**Scientist:** The target is an outer membrane protein beta-barrel domain-containing protein from Aestuariibaculum.

Target: MKRNLLLLFLFLGLIKLQAQELKVATSVGSNGGVNNFALAFDATYLVNINKNLDFGFTTGLSYWFKSDEYDLSGLKISARGDIKMLPIALTSRFNLTEKLSFGIDLGYAFAIDSHPYSSGFYFAPKIQYELFKSTDIVLGYKLFNMDSSIDVGPNIDVVSLGVEFKL

Starting minibinder: DPVDEKYGDRFQDPEERREYLRERFESGEAIYDILAAISLFLFLVFFMHYKFRDRDPIYLAAALYALYNFLYFVYKRAQ

This is the structural model for those sequences.
Amino acid sequence: MKRNLLLLFLFLGLIKLQAQELKVATSVGSNGGVNNFALAFDATYLVNINKNLDFGFTTGLSYWFKSDEYDLSGLKISARGDIKMLPIALTSRFNLTEKLSFGIDLGYAFAIDSHPYSSGFYFAPKIQYELFKSTDIVLGYKLFNMDSSIDVGPNIDVVSLGVEFKL
Amino acid sequence: DPVDEKYGDRFQDPEERREYLRERFESGEAIYDILAAISLFLFLVFFMHYKFRDRDPIYLAAALYALYNFLYFVYKRAQ
Repeated sequence: MKRNLLLLFLFLGLIKLQAQELKVATSVGSNGGVNNFALAFDATYLVNINKNLDFGFTTGLSYWFKSDEYDLSGLKISARGDIKMLPIALTSRFNLTEKLSFGIDLGYAFAIDSHPYSSGFYFAPKIQYELFKSTDIVLGYKLFNMDSSIDVGPNIDVVSLGVEFKL
Repeated sequence: DPVDEKYGDRFQDPEERREYLRERFESGEAIYDILAAISLFLFLVFFMHYKFRDRDPIYLAAALYALYNFLYFVYKRAQ
């Protein structure tokens, strides 16, 4: 019984691996102005739909280090700690050439202990280029349209640059 | 498009898909796809930044310019 179940998993795995890809990425970015550094780790599962299109799911963790807001007459000193976001999104990837693709992530992001932010819409267009077999450079823009307890919480966006590895 | 007709719609084999995409690029048939994708990326960046972060008209102007280029390249691709 257990051997037959294991063989079934191996068989299903072999069948599914032909059209499926699991990828992990790490990236760095900035959210504009005089801002702190952002770091992200992402995991993505893709299924080949046709000769140009992949579709799947992505999730990850985006971490903004405490922002040193400038303290000139603006008096905008950050009083909050680091910001942590967990996006969960559908991803589409349009392969333009053997090495170049354009993608869009659409979904929802959860703020983790990052008052005043709580949750919101996640949108991330990206362009990526294959540097090596199984390794891409990714240029992305991530928009976090987050709810805020202070009613005027600004949305967070970041331009990111990273690498993505096919596992 | 002779490359498109050769390869059909769906690939089970990643190497066939890579070969298709390589042939499109080498034949020059992918140029407007690339230009359109770059223009769309720039449009999305500038418009979303304008809409959700900073309503400075310069970002809207950049977004509209990128949109114009996107539509132009899509039109050229369709010919």

All structures and outcomes here come from computed predictions, not from measurements.

What does A37Q+F41M do to the binder?

**Colleague:** Both sit in helix 3. A37 rests against target L96 and F102, while F41 covers target F102, P125, K126, I127, L139 and G140. Predicted affinity is far lower than for the starting design, our reference, and no reliable binding pose emerges. Glutamine may crowd a greasy patch, or methionine may replace the ring poorly.

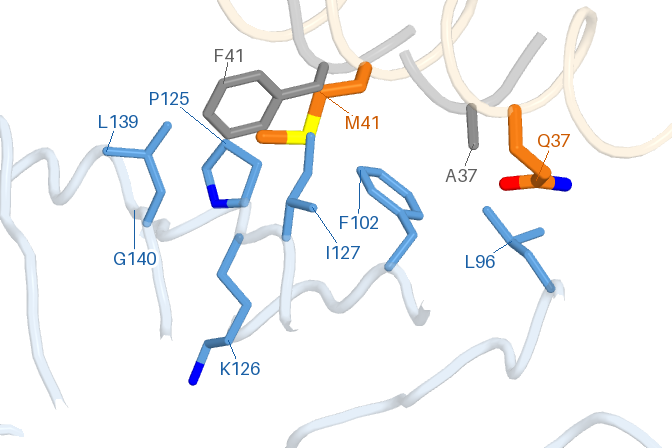
F41M+A37Q near target L96, F102, P125 and I127, with old side chains gray, new ones orange and target residues blue. In every panel, a dashed line is a polar contact in that particular model; the discussion ignores those that don't recur across predictions.

**Scientist:** What about F11Y+A37M+F41Y?

**Colleague:** This changes the same pair plus loop residue F11, which lies against target K51. The mutant scores far below the reference and cannot be placed with confidence. Extra bulk at 37 or a buried hydroxyl at 41 could disturb the nonpolar fit, though neither is tested alone.

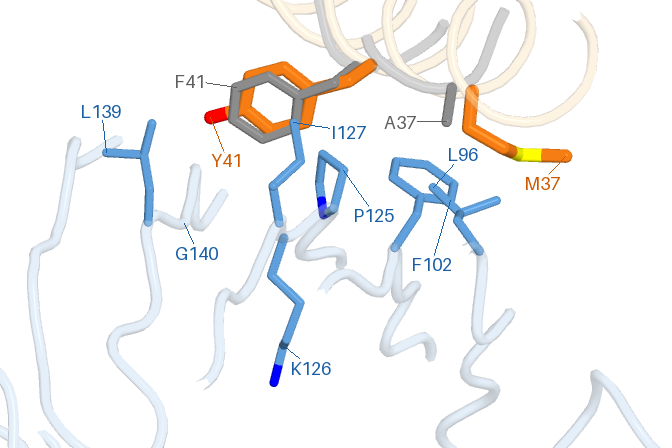
F41Y+A37M beside target L96, F102, P125 and I127.

**Scientist:** And R17H+Y20R+L40Y?

**Colleague:** In helix 2, R17 forms a salt bridge with target D54 and hydrogen bonds to target N48 and the N50 backbone. Y20 touches target K51, and L40 in helix 3 meets target F102. This is expected to be a much weaker binder, with no dependable pose. Histidine lacks arginine's reach and steady charge, but placing arginine beside a target lysine could also hurt.

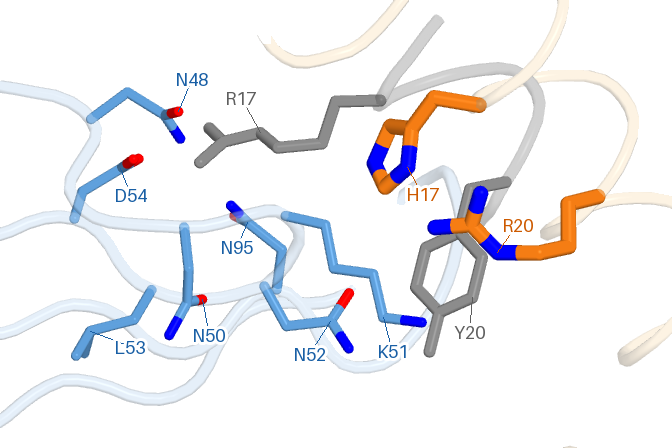
R17H+Y20R near target N48, N50, K51 and D54.

**Scientist:** How does M48W fare?

**Colleague:** M48, in helix 3, nestles among target F123, Y141 and L143. The mutation is predicted to diminish binding sharply. Tryptophan keeps only the latter two contacts, and binder R53 loses its hold on target N155. The large double ring probably displaces this end of the helix.

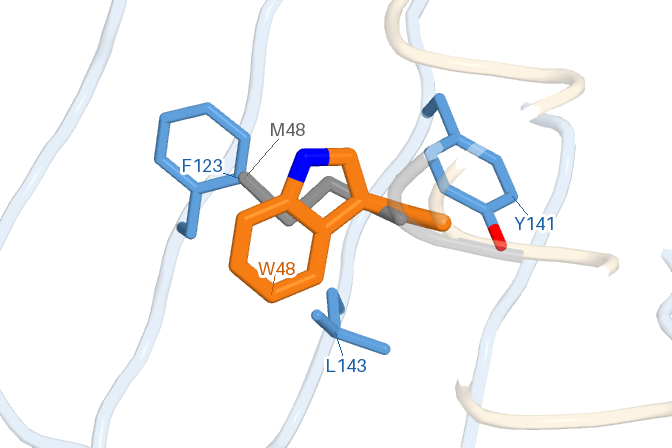
M48W with target F123, Y141 and L143.

**Scientist:** What happens with D33W+I34W+I38Y?

**Colleague:** Early in helix 3, I34 contacts target T97 and L100, while D33 and I38 graze target L96 and I127, respectively. Predicted affinity is much lower. W33 now lies on target L96 and T97, W34 meets target L100 and Y129, and Y38 makes only glancing contact. Meanwhile binder R17 and R18 lose interactions, suggesting that the added bulk unsettles helix 2.

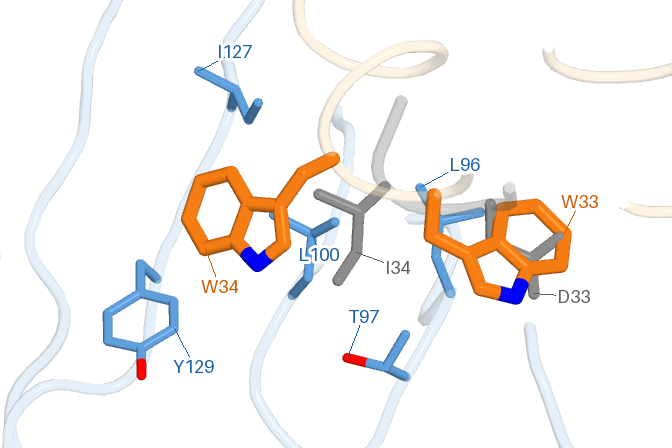
I34W+D33W near target L96, T97, L100 and Y129, with the old binder overlaid on the new pose.

**Scientist:** What does F25H do?

**Colleague:** F25, in helix 2, leans on target T97. The mutant scores above the reference and replaces it. Histidine keeps that contact and hydrogen bonds to target E98, while binder R18 trades its salt bridge with E98 for a bond to that residue's backbone. A polar ring seems better suited to this polar target loop.

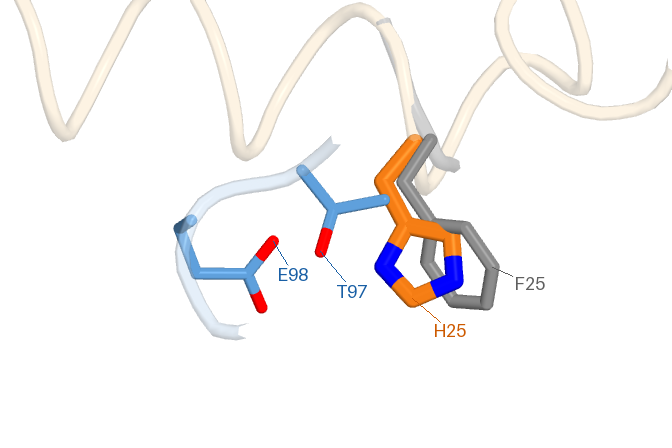
F25H beside target T97 and E98.

**Scientist:** With H25 in place, what about F11P+Q12L+M48L?

**Colleague:** F11 touches target K51, its loop neighbor Q12 has no lasting contact, and M48 meets target F123, Y141 and L143. This is expected to be a stronger binder, so all three mutations carry forward. L12 takes over the contact with target K51 as P11 lets go, and L48 keeps methionine's partners. A stiffer loop or a neater leucine fit might help, but the credit cannot be divided.

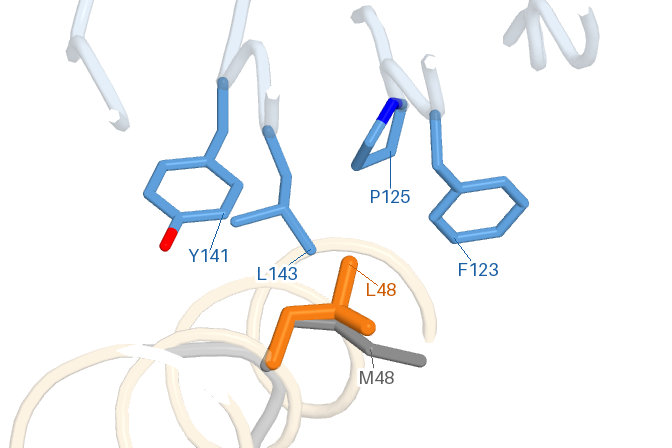
M48L among target F123, P125, Y141 and L143.

**Scientist:** And R17V+L44F+L48D?

**Colleague:** R17 holds its polar network around target D54. In helix 3, L44 contacts target F123 and P125, with L48 on the adjoining hydrophobic patch. The mutant scores far below the reference, and its placement is uncertain. Valine cannot reproduce arginine's side-chain bonds, and aspartate brings charge to a greasy surface; either could be costly.

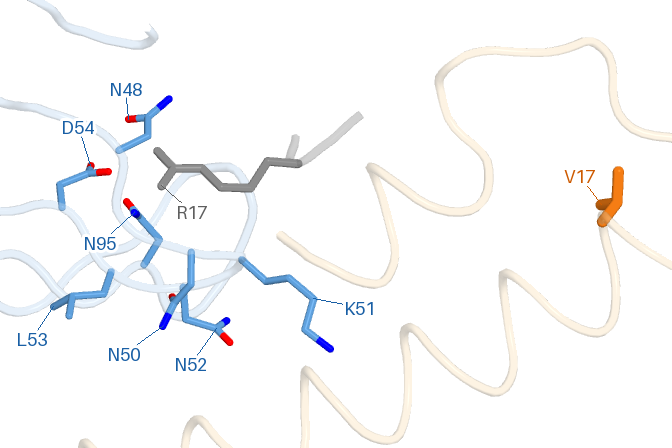
R17V near target N48, N50, K51 and D54, with the mutant overlaid on the earlier pose.

**Scientist:** How about G8P?

**Colleague:** This loop glycine makes a backbone hydrogen bond to target K51. Predicted affinity is about the same, so the reference stays. Proline only brushes that lysine, but the backbones of binder D4 and Y7 gain bonds to it, and P11 meets target I49. The gains and the loss may cancel.

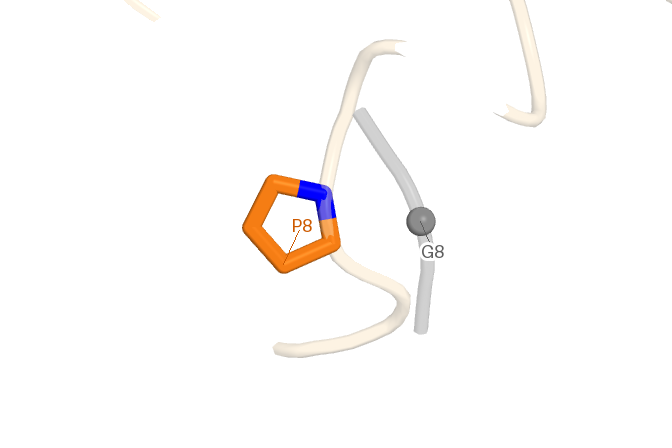
G8P, with no target residue near enough to draw.

**Scientist:** What comes of P14D?

**Colleague:** P14, in helix 2, just grazes target N48. The mutant scores level with the reference and is not kept. Aspartate forms a salt bridge with target K166 but also approaches target E21, so repulsion plausibly offsets attraction.

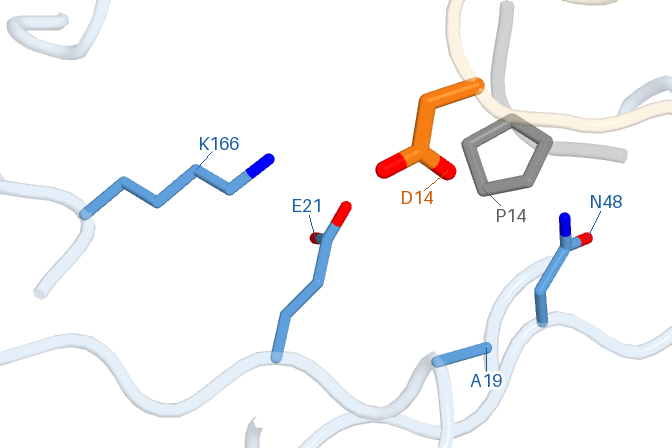
P14D with target E21, N48 and K166.

**Scientist:** And H49F?

**Colleague:** H49, in helix 3, hydrogen bonds to target D157 and, through its backbone, to target Y141. Predicted binding is essentially unchanged, and histidine stays. Phenylalanine rests on target Y141 and V159, binder R53 moves a hydrogen bond from target N155 to N31, and binder V45 and L48 lose some packing. This looks like an even exchange.

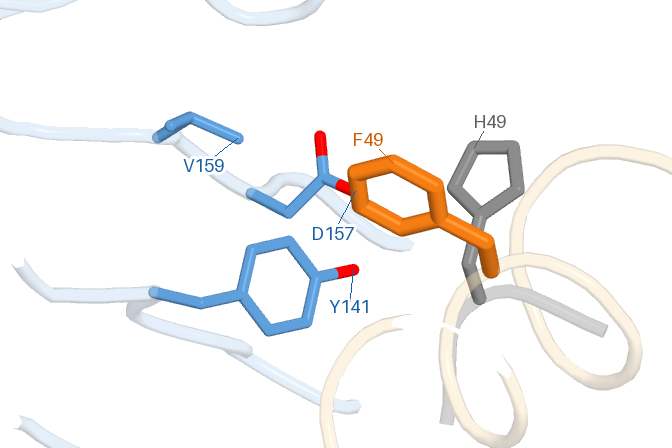
H49F beside target Y141, D157 and V159.

**Scientist:** What does L21E+L48Q do?

**Colleague:** L21, in helix 2, lies against target N95, T97 and E98, and L48 occupies the patch around target Y141 and L143. The pair is predicted to diminish binding greatly, leaving no convincing pose. Glutamate may repel target E98, and glutamine may be too polar for its surroundings.

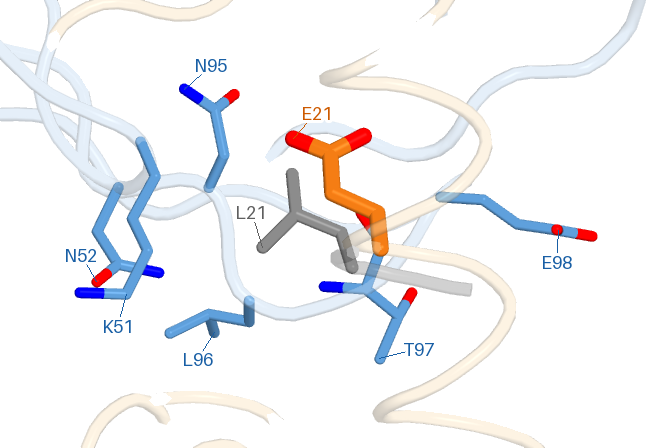
L21E near target N95, T97 and E98.

**Scientist:** How does G8P+D13P fare?

**Colleague:** G8 has its backbone bond to target K51, while loop residue D13 makes no consistent contact. Predicted affinity is higher, and this becomes the reference. P8 skims target K51 and P13 has no regular partner, but binder D4, Y7 and R10 gain backbone bonds to that lysine. Since G8P alone is neutral, D13P appears to matter, by itself or with P8, perhaps by holding the loop in a useful shape.

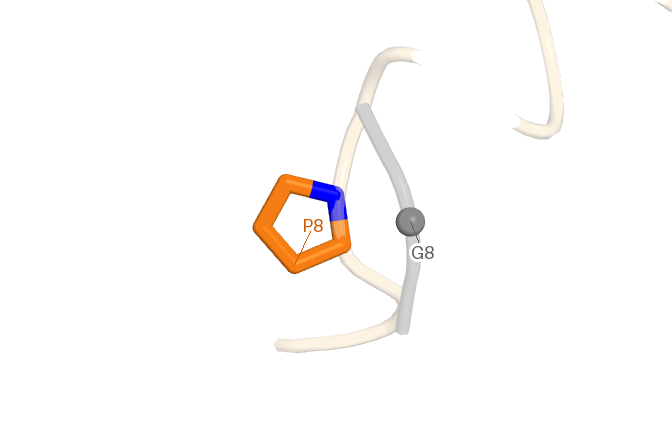
G8P with the old binder overlaid on the new pose and no target residue near enough to draw.

**Scientist:** What about H25F+L48F?

**Colleague:** H25 touches target T97 and bonds to target E98; L48 now contacts target Y141 and L143. The mutant scores about even with the reference, which stands. F25 loses the hydrogen bond, while binder R18 regains its salt bridge with target E98 and binder D9 bonds to target N50. F48 meets target F123 and L143. These changes may compensate for losing the histidine.

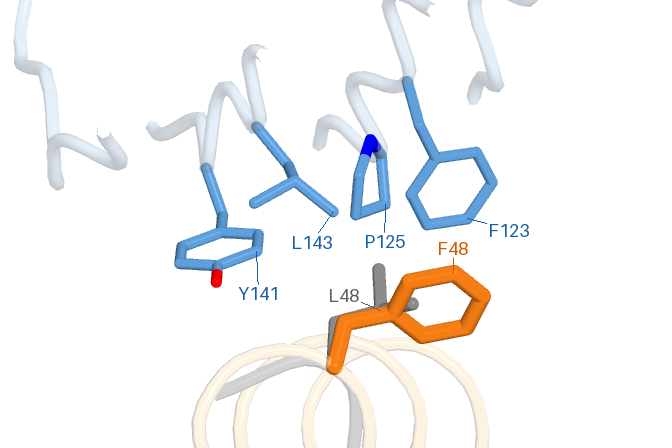
L48F among target F123, P125, Y141 and L143.

**Scientist:** And R22N?

**Colleague:** R22, in helix 2, rests against target E98. Predicted affinity hardly moves, so arginine stays. Asparagine makes the same contact, suggesting that positive charge is dispensable here.

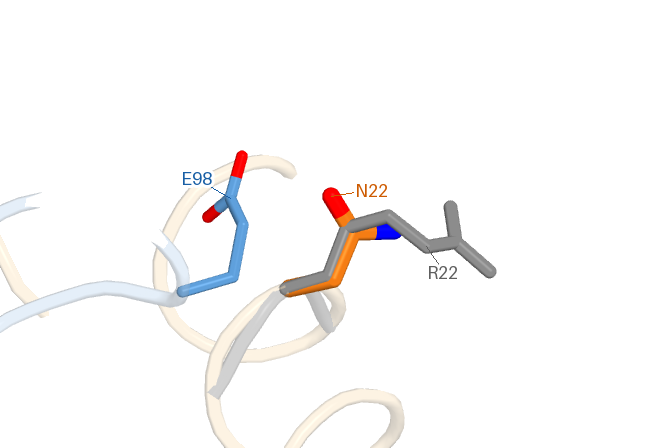
R22N beside target E98.

**Scientist:** What happens with P11K+R17H+L40F?

**Colleague:** P11 now lies on target N48 and I49, R17 bonds to target N48, K51 and D54, and L40 touches target F102. This is expected to be a far weaker binder. K11 retains target I49 and F40 retains target F102, but H17 holds only target K51, and binder D4, L12 and Y20 lose hydrogen bonds. Losing arginine's network is a likely cause, although the other mutations may contribute.

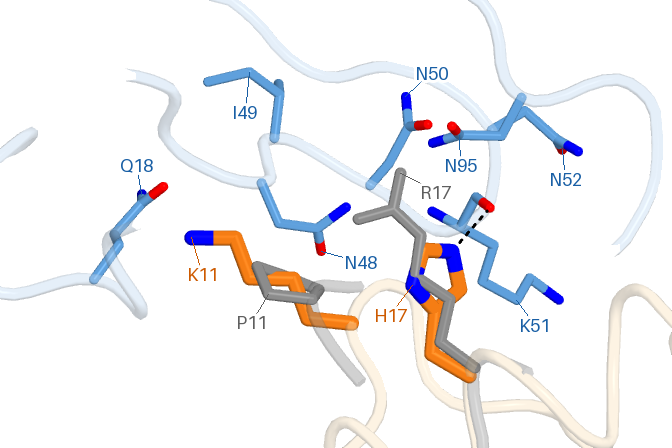
R17H+P11K near target N48, I49, N50 and K51.

**Scientist:** Which design comes out best overall?

**Colleague:** The one carrying G8P+F11P+Q12L+D13P+F25H+M48L. It scores far above the start, with a confidently predicted interface.

Its sequence: DPVDEKYPDRPLPPEERREYLRERHESGEAIYDILAAISLFLFLVFFLHYKFRDRDPIYLAAALYALYNFLYFVYKRAQ

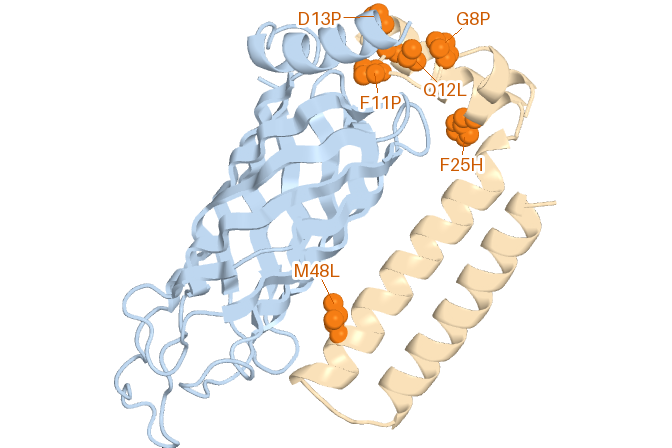
The whole final complex, with the target pale blue, the binder pale orange and side chains that differ from the start as orange spheres.

**Scientist:** So what does this target want from a binder?

**Colleague:** The predictions favor a nonpolar face on helix 3, where binder I34, A37, L40, F41, L44, V45, L48 and F52 cover the target's strands. Leucine suits position 48 and phenylalanine seems tolerated, whereas tryptophan scores poorly, as do combinations placing aspartate or glutamine there. Keep a small A37 and an aromatic F41, though they are only tested together. Nearby, binder H49 and R53 engage target D157, and position 49 also accepts phenylalanine.

Helix 2 is favored with R17 reaching target N48 and D54, a nonpolar L21, and H25 bonding to target E98. Every mutant replacing R17 or L21 scores far lower, always alongside other mutations. In the preceding loop, the predictions favor prolines, with the backbone bonding to target K51. They argue against crowding the start of helix 3 with large aromatics, even when those add contacts of their own.